GhoS is the endoribonuclease antitoxin of a type V toxin-antitoxin system from Pseudomonadota. The binder was a nanobody directed at a site made of helices, a strand and adjoining loops. All structures and binding outcomes were computed, and none was tested by experiment.

Target sequence: MARYTVRIELHSATWDHYKKLYEHMARAGYTDILTSGEGVKYKMPPGEYNIETSQTRDQVLESAKSCAGKVVSKYAVLVTESAGRSWDGLDRV

Starting nanobody, numbered sequentially along the chain: QVQLVESGGGLVQAGGSLRLSCTASGRTISNYNVAWFRQAPGKEREFLATVLAEGDRTYYMDSVKGRFTISRDKGKNTVYLQMDSLKPEDTAVYYCTAVNPLNLDEDYWGQGTQVTVSS

Computed backbone of the complex, before any changes:
């Protein structure tokens, strides 16, 4: 099991496109939630997703590209295997 | 080919409970991520909860967390949504979905089941 942070930028996109992206990502097993060491949950910035999976980094990339491609024709995807995340300014959920 | 059929919808009073079933035919869905969505008239479709193929892990939206429980019965090729403490705003058509996490173009939707919560 590895933890990935996935950043998706949809080109020429509206807010409705990002809502549809969330649906595809959620069905594929992603969340937009970070959990702190104390167990407090925070909403990730728009277009950022979290997954813990046995899939490889390249498999996560293909999964995320498949989701983005269902919403728009042009997009960018960055997948990072996360050793840790630090944040400030995120809304608690 | 997979066909999903939802059942268990109906009319219930506020505060009551229902259990929805999503039964698959044609192929086992134990290796699929299964989710529940709902759509009220005039509103956008809303994601509610999912159970993942990997580890049967579950995720819930805040609007239903603590009131709804998703679960899988692999022996019956069925996923359930137990809905407790129902409110009038839970009134909607409820859909189950299944997607293959290894091929996201392979996805299926049920026809939906109506849930109506009266005060």
């Amino acid at each position: 099991m590895a933890r990935y942070t996935v950043r998706i930028e949809l080109h020429s996109a509206t807010w409705d496109h990002y809502k549809k992206l969330y649906e595809h990502m959620a069905r594929a097993g992603y969340t937009d939630i970070l959990t702190s060491g104390e167990g407090v949950k925070y909403k990730m910035p728009p277009g950022e997703y979290n997954i813990e999976t046995s899939q490889t980094r390249d498999q996560v990339l293909e999964s995320a590209k498949s989701c983005a491609g269902k919403v728009v024709s042009k997009y960018a995807v960055l997948v990072t295997e996360s050793a840790g995340r630090s944040w400030d300014g995120l809304d608690r959920v | 080919q997979v066909q999903l059929v939802e059942s268990g919808g109906g009319l219930v009073q506020a505060g009551g409970s229902l259990r929805l079933s999503c039964t698959a035919s044609g192929r086992t869905i134990s290796n699929y991520n299964v989710a529940w969505f709902r759509q009220a008239p005039g509103k956008e479709r809303e994601f509610l909860a999912t159970v993942l193929a990997e580890g049967d892990r579950t995720y819930y939206m805040d609007s239903v967390k603590g009131r709804f429980t998703i679960s899988r019965d692999k022996g019956k090729n069925t996923v359930y949504l137990q809905m407790d403490s129902l409110k009038p705003e839970d009134t909607a058509v409820y859909y189950c979905t299944a997607v293959n996490p290894l091929n996201l173009d392979e996805d299926y939707w049920g026809q939906g089941t109506q849930v109506t919560v009266s005060s």

Initially, the binder's framework residues Phe37 and Trp109 and CDR3 residues Thr97, Val99 and Asp107 surrounded the target's helical Arg27. CDR2 reached the target's Gly29, Thr31 and Glu52 to Ser54.

In step 1, the T97W variant was predicted to bind far worse and was dropped. Thr97 had hydrogen-bonded to target Arg27, whereas tryptophan left no reliable pose. The indole was probably too bulky for this enclosed position.

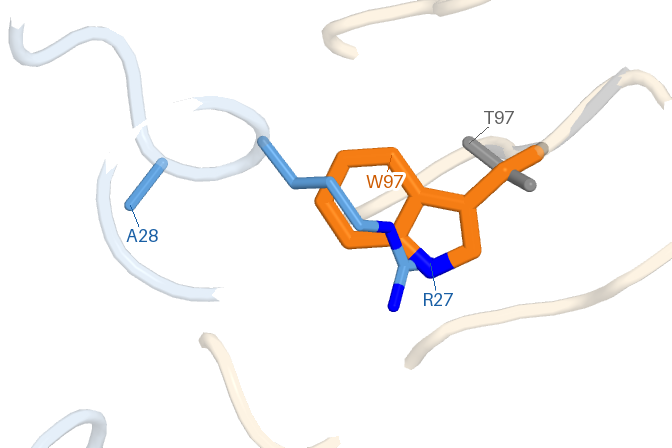
T97W laid onto the earlier pose near target Arg27 and Ala28, with the old side chain gray, the new orange and target residues blue. Throughout, dashed lines are the polar contacts of just the one model drawn; the text follows the consensus of the predictions, so the two can differ.

For step 2, L102W+L104A, the predicted outcome was a loss of affinity, and the pair was discarded. In CDR3, Trp102 packed against target Gln55 and Gln59, where leucine had only grazed Gln55. However, Ala104 gave up leucine's packing on target Ala28, Ser63 and Ser66, and the binder lost both polar links to target Lys70. These losses may have outweighed the added aromatic surface.

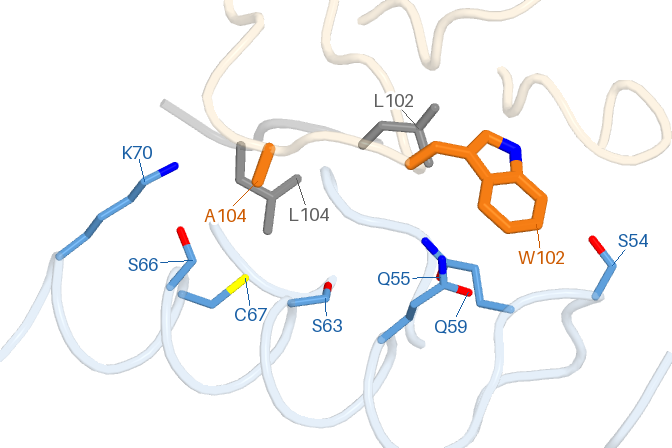
L102W+L104A near target Gln55, Gln59, Ser63, Ser66 and Lys70.

With Y59N+V99D present in step 3, the binder's modelled hold tightened, giving a new running best. In CDR2, Tyr59 had rested on target Thr31, while the shorter Asn59 hydrogen-bonded to the backbone of target Ala26 and Tyr30. Asp99 replaced valine's nonpolar contact with a salt bridge to target Arg27, which the binder's Thr50 also engaged. Both edits supplied plausible polar partners, but their contributions were not separated.

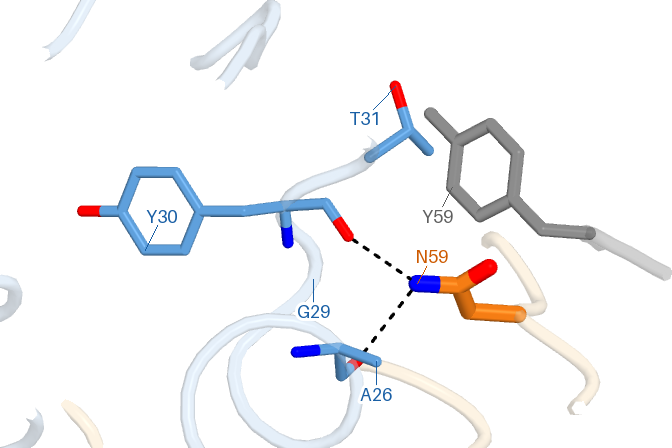
Y59N beside target Ala26, Tyr30 and Thr31.

Introduced in step 4, L52I produced essentially no change in predicted binding and was not kept. This CDR2 residue still packed on target Gly29 and also reached Ala28, consistent with two similarly sized aliphatic side chains serving equally well.

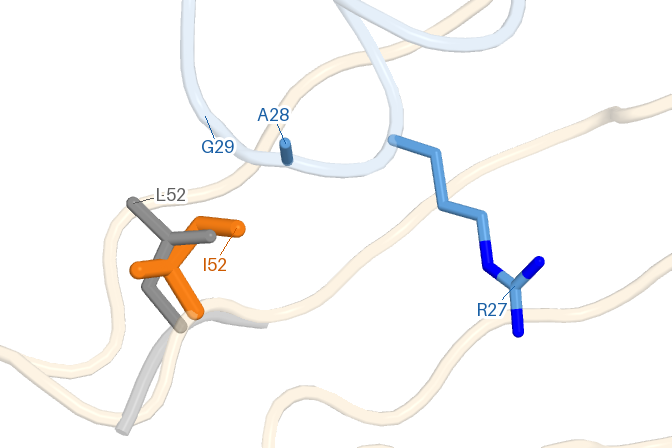
L52I beside target Ala28 and Gly29.

In step 5, R57Y+L102T greatly decreased computed affinity and was rejected. In CDR2, Arg57 had hydrogen-bonded to the backbone of target Glu52, and Leu102 had brushed the target's Gln55 and Gln59. Neither replacement held a contact. The pose shifted and the binder's Asn59 lost its hydrogen bonds, so the long, flexible arginine may have helped anchor CDR2.

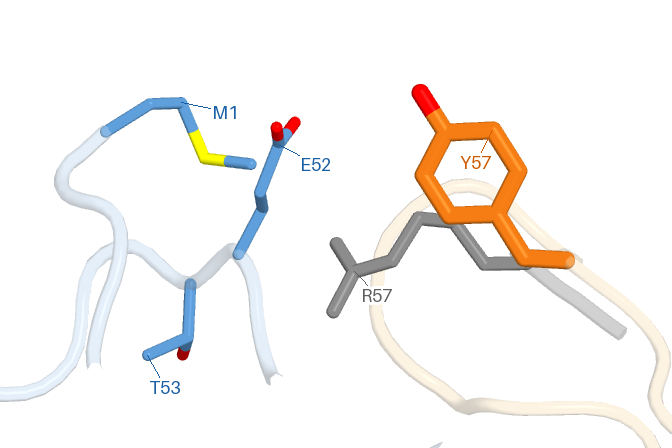
R57Y near target Met1, Glu52 and Thr53.

The E54R+T97V variant of step 6 was predicted to bind much worse and was set aside. Glu54, in CDR2, had hydrogen-bonded to target Thr53 and Ser54, whereas arginine turned to target Met1 and the Glu52 backbone. Val97, lacking threonine's hydroxyl, lost the hydrogen bond to target Arg27. Either lost acceptor could have been responsible.

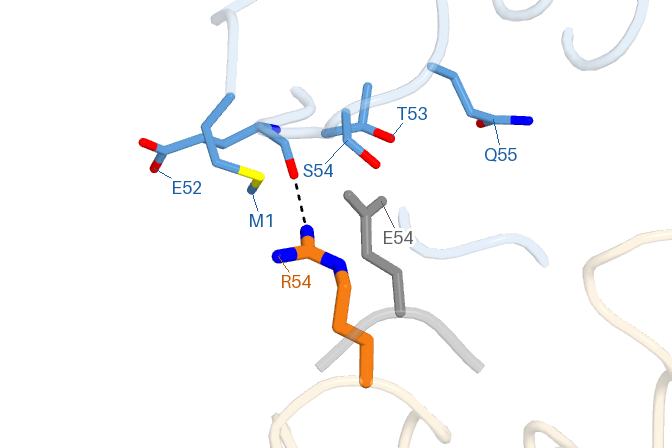
E54R among target Met1, Glu52, Thr53 and Ser54.

For step 7, A35Y+L104N, the prediction was a large loss of affinity, and neither edit was retained. Ala35, in CDR1, had lain just within reach of target Arg27, and Leu104 had packed on target Glu62. No dependable pose emerged, although crowding by tyrosine or lost nonpolar packing might explain the result.

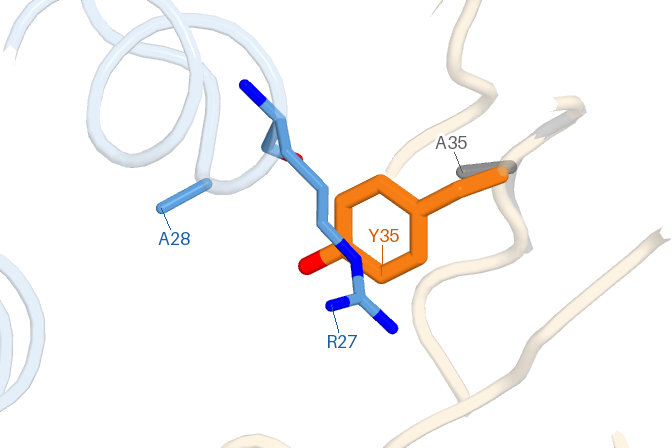
A35Y laid onto the earlier pose near target Arg27 and Ala28.

With A53W in step 8, the modelled hold tightened, and this variant became the running best. Ala53, in CDR2, had made no lasting contact, but tryptophan packed against the target's loop residue Gln55. Its broad ring apparently covered surface that a methyl group could not reach.

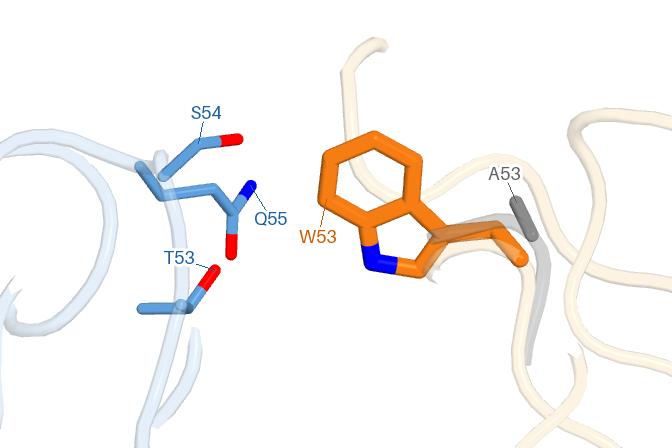
A53W beside target Thr53, Ser54 and Gln55.

Introduced in step 9, W53Y+E54T produced a large loss in predicted binding and was dropped. The smaller Tyr53 only skimmed target Ser54 and Gln55. Thr54 kept none of glutamate's contacts with target Met1, Thr53 and Ser54. Both replacements seemed too short to grip this stretch.

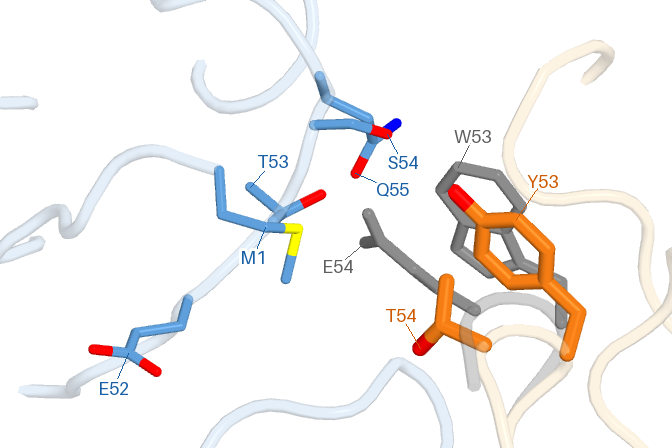
W53Y+E54T near target Met1, Thr53, Ser54 and Gln55.

In step 10, W53A+L104P sharply decreased computed affinity and was discarded. Alanine surrendered the packing on target Gln55, and Pro104 touched target Ser66 instead of Glu62. Removing tryptophan undid the edit of step 8, and proline may also have constrained CDR3 unfavorably.

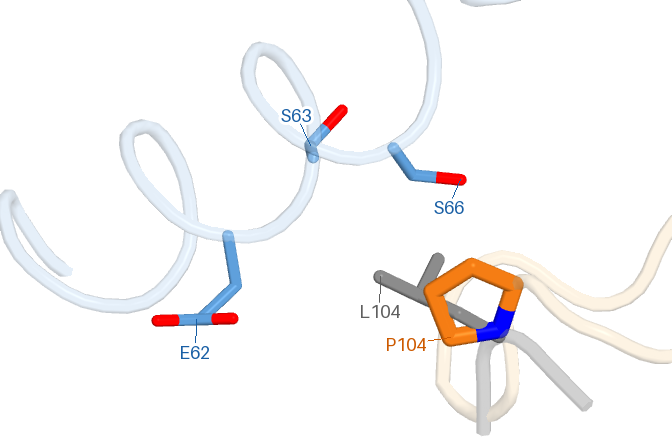
L104P near target Glu62, Ser63 and Ser66.

The N59G+D107Y variant of step 11 was predicted to bind far worse and was rejected. It removed the amide that bonded to the backbone of target Ala26 and Tyr30, along with a carboxylate paired with target Arg27. No trustworthy pose remained, plausibly because two polar anchors went together.

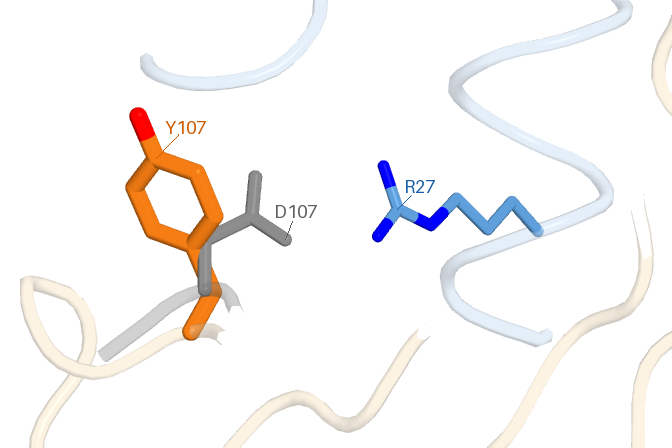
D107Y laid onto the earlier pose near target Arg27.

For step 12, N33D+A35G, the predicted outcome was a steep loss of affinity, and the pair was set aside. In CDR1, Asp33 merely grazed target Arg27 and Ala28, as asparagine had, forming no salt bridge. Gly35 lost alanine's faint contact with the same arginine. The pose moved, and the binder's Phe47 and Leu52 left target Arg27 and Gly29, respectively. The edited residues' slight contacts did not explain so large an effect.

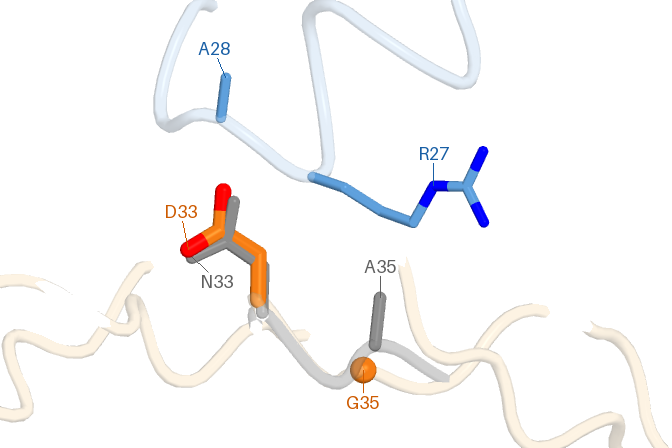
N33D+A35G near target Arg27 and Ala28, with the old binder laid onto the new pose.

With W53A+N59Y in step 13, the modelled hold loosened greatly, and neither reversion was kept. Ala53 lost the contact with target Gln55, while Tyr59 returned to target Thr31 at the expense of asparagine's backbone hydrogen bonds. The binder's Asp99 evidently could not sustain the improved prediction alone.

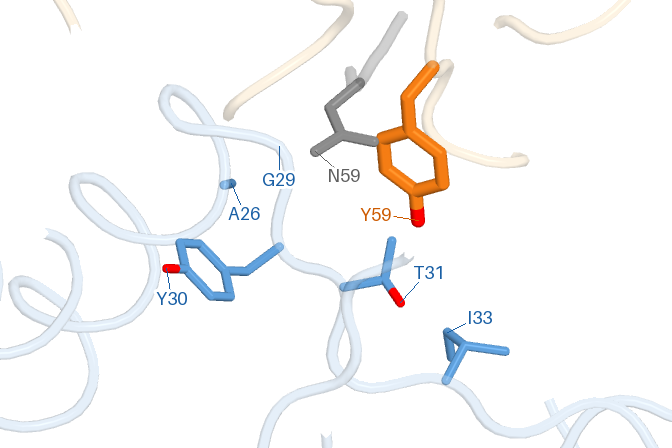
N59Y beside target Ala26, Tyr30 and Thr31.

Introduced in step 14, now alongside Trp53, L52I left predicted binding about the same and was not adopted. Isoleucine covered target Gly29 as leucine had, suggesting that the position of the branch mattered little by itself.

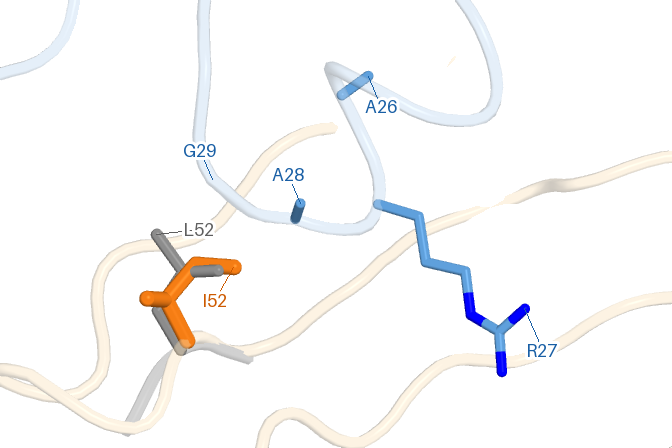
L52I near target Arg27, Ala28 and Gly29.

In step 15, L52I+D107E increased computed affinity, and both edits entered the running best. Ile52 stayed on target Gly29, and Glu107 preserved the salt bridge to target Arg27. The binder's Arg57 switched from the backbone of target Glu52 to that of Gly29, and its Asn59 added packing on target Ala26. Because L52I alone had been neutral, the gain probably came from glutamate, at least in this pairing. Its extra reach may have eased the salt bridge's geometry.

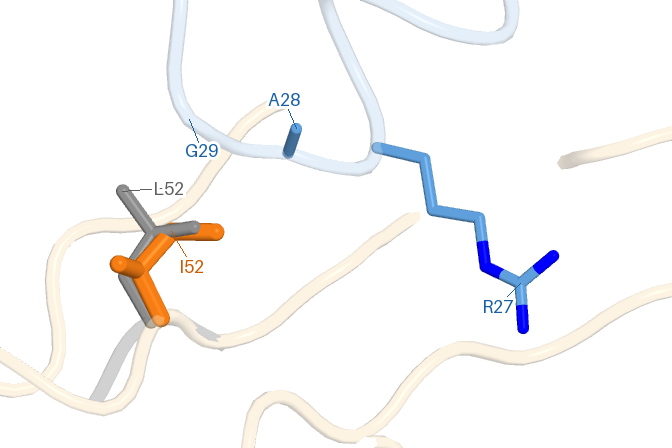
L52I against target Gly29, with Arg27 and Ala28 nearby.

The A35G+T50Y variant of step 16 was predicted to bind much worse and was dropped. Gly35 again lost touch with target Arg27. In CDR2, Tyr50 still packed on that arginine but hydrogen-bonded to its side chain, whereas threonine had bonded to its backbone. The binder's Thr97 lost its own bond there. The ring may have crowded the site, although glycine could also have loosened the supporting strand.

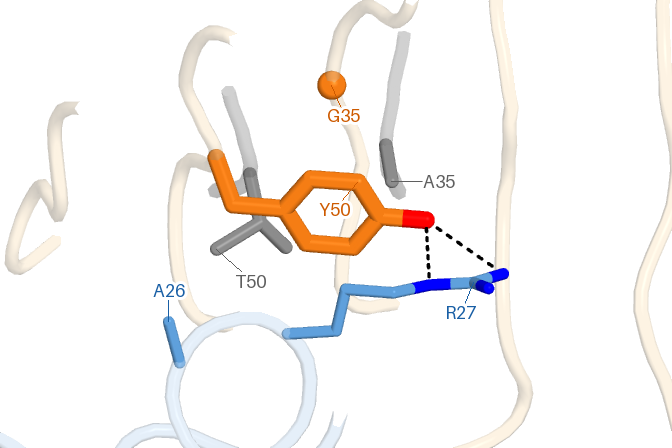
A35G+T50Y near target Ala26 and Arg27.

The best design overall came from step 15 and carried L52I+A53W+Y59N+V99D+D107E. It was predicted to bind far better than the start, with a confidently modelled interface.

Final sequence: QVQLVESGGGLVQAGGSLRLSCTASGRTISNYNVAWFRQAPGKEREFLATVIWEGDRTNYMDSVKGRFTISRDKGKNTVYLQMDSLKPEDTAVYYCTADNPLNLDEEYWGQGTQVTVSS

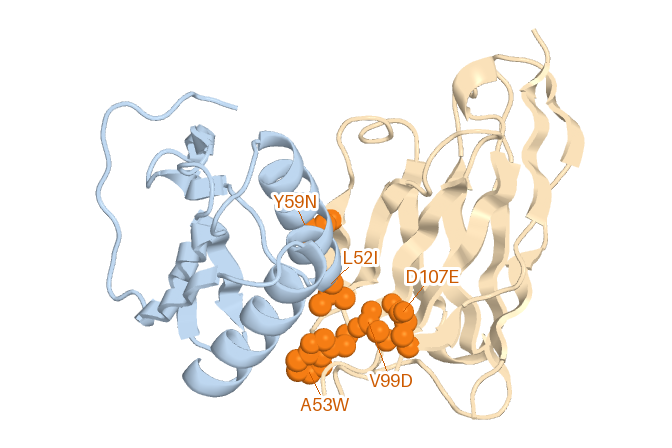
The final complex, with GhoS pale blue, the nanobody pale orange and side chains differing from the start as orange spheres.

Overall, the predictions favored a binder that enclosed target Arg27, with carboxylates at binder positions 99 and 107, small hydroxyl side chains at 50 and 97, and phenylalanines at 37 and 47. In CDR2, they favored leucine or isoleucine at 52 over target Gly29, tryptophan at 53 against target Gln55, and glutamate at 54 for target Thr53 and Ser54. The binder's Arg57 and Asn59 bonded to exposed target backbone, while its Met61 and Leu104 packed against helices. The predictions disfavored tryptophan at binder position 97. They also disfavored variants with tyrosine at 35 or 50, glycine at 35, a replaced Leu104 or lost polar anchors, although those edits were tried only in pairs and their individual costs remained uncertain.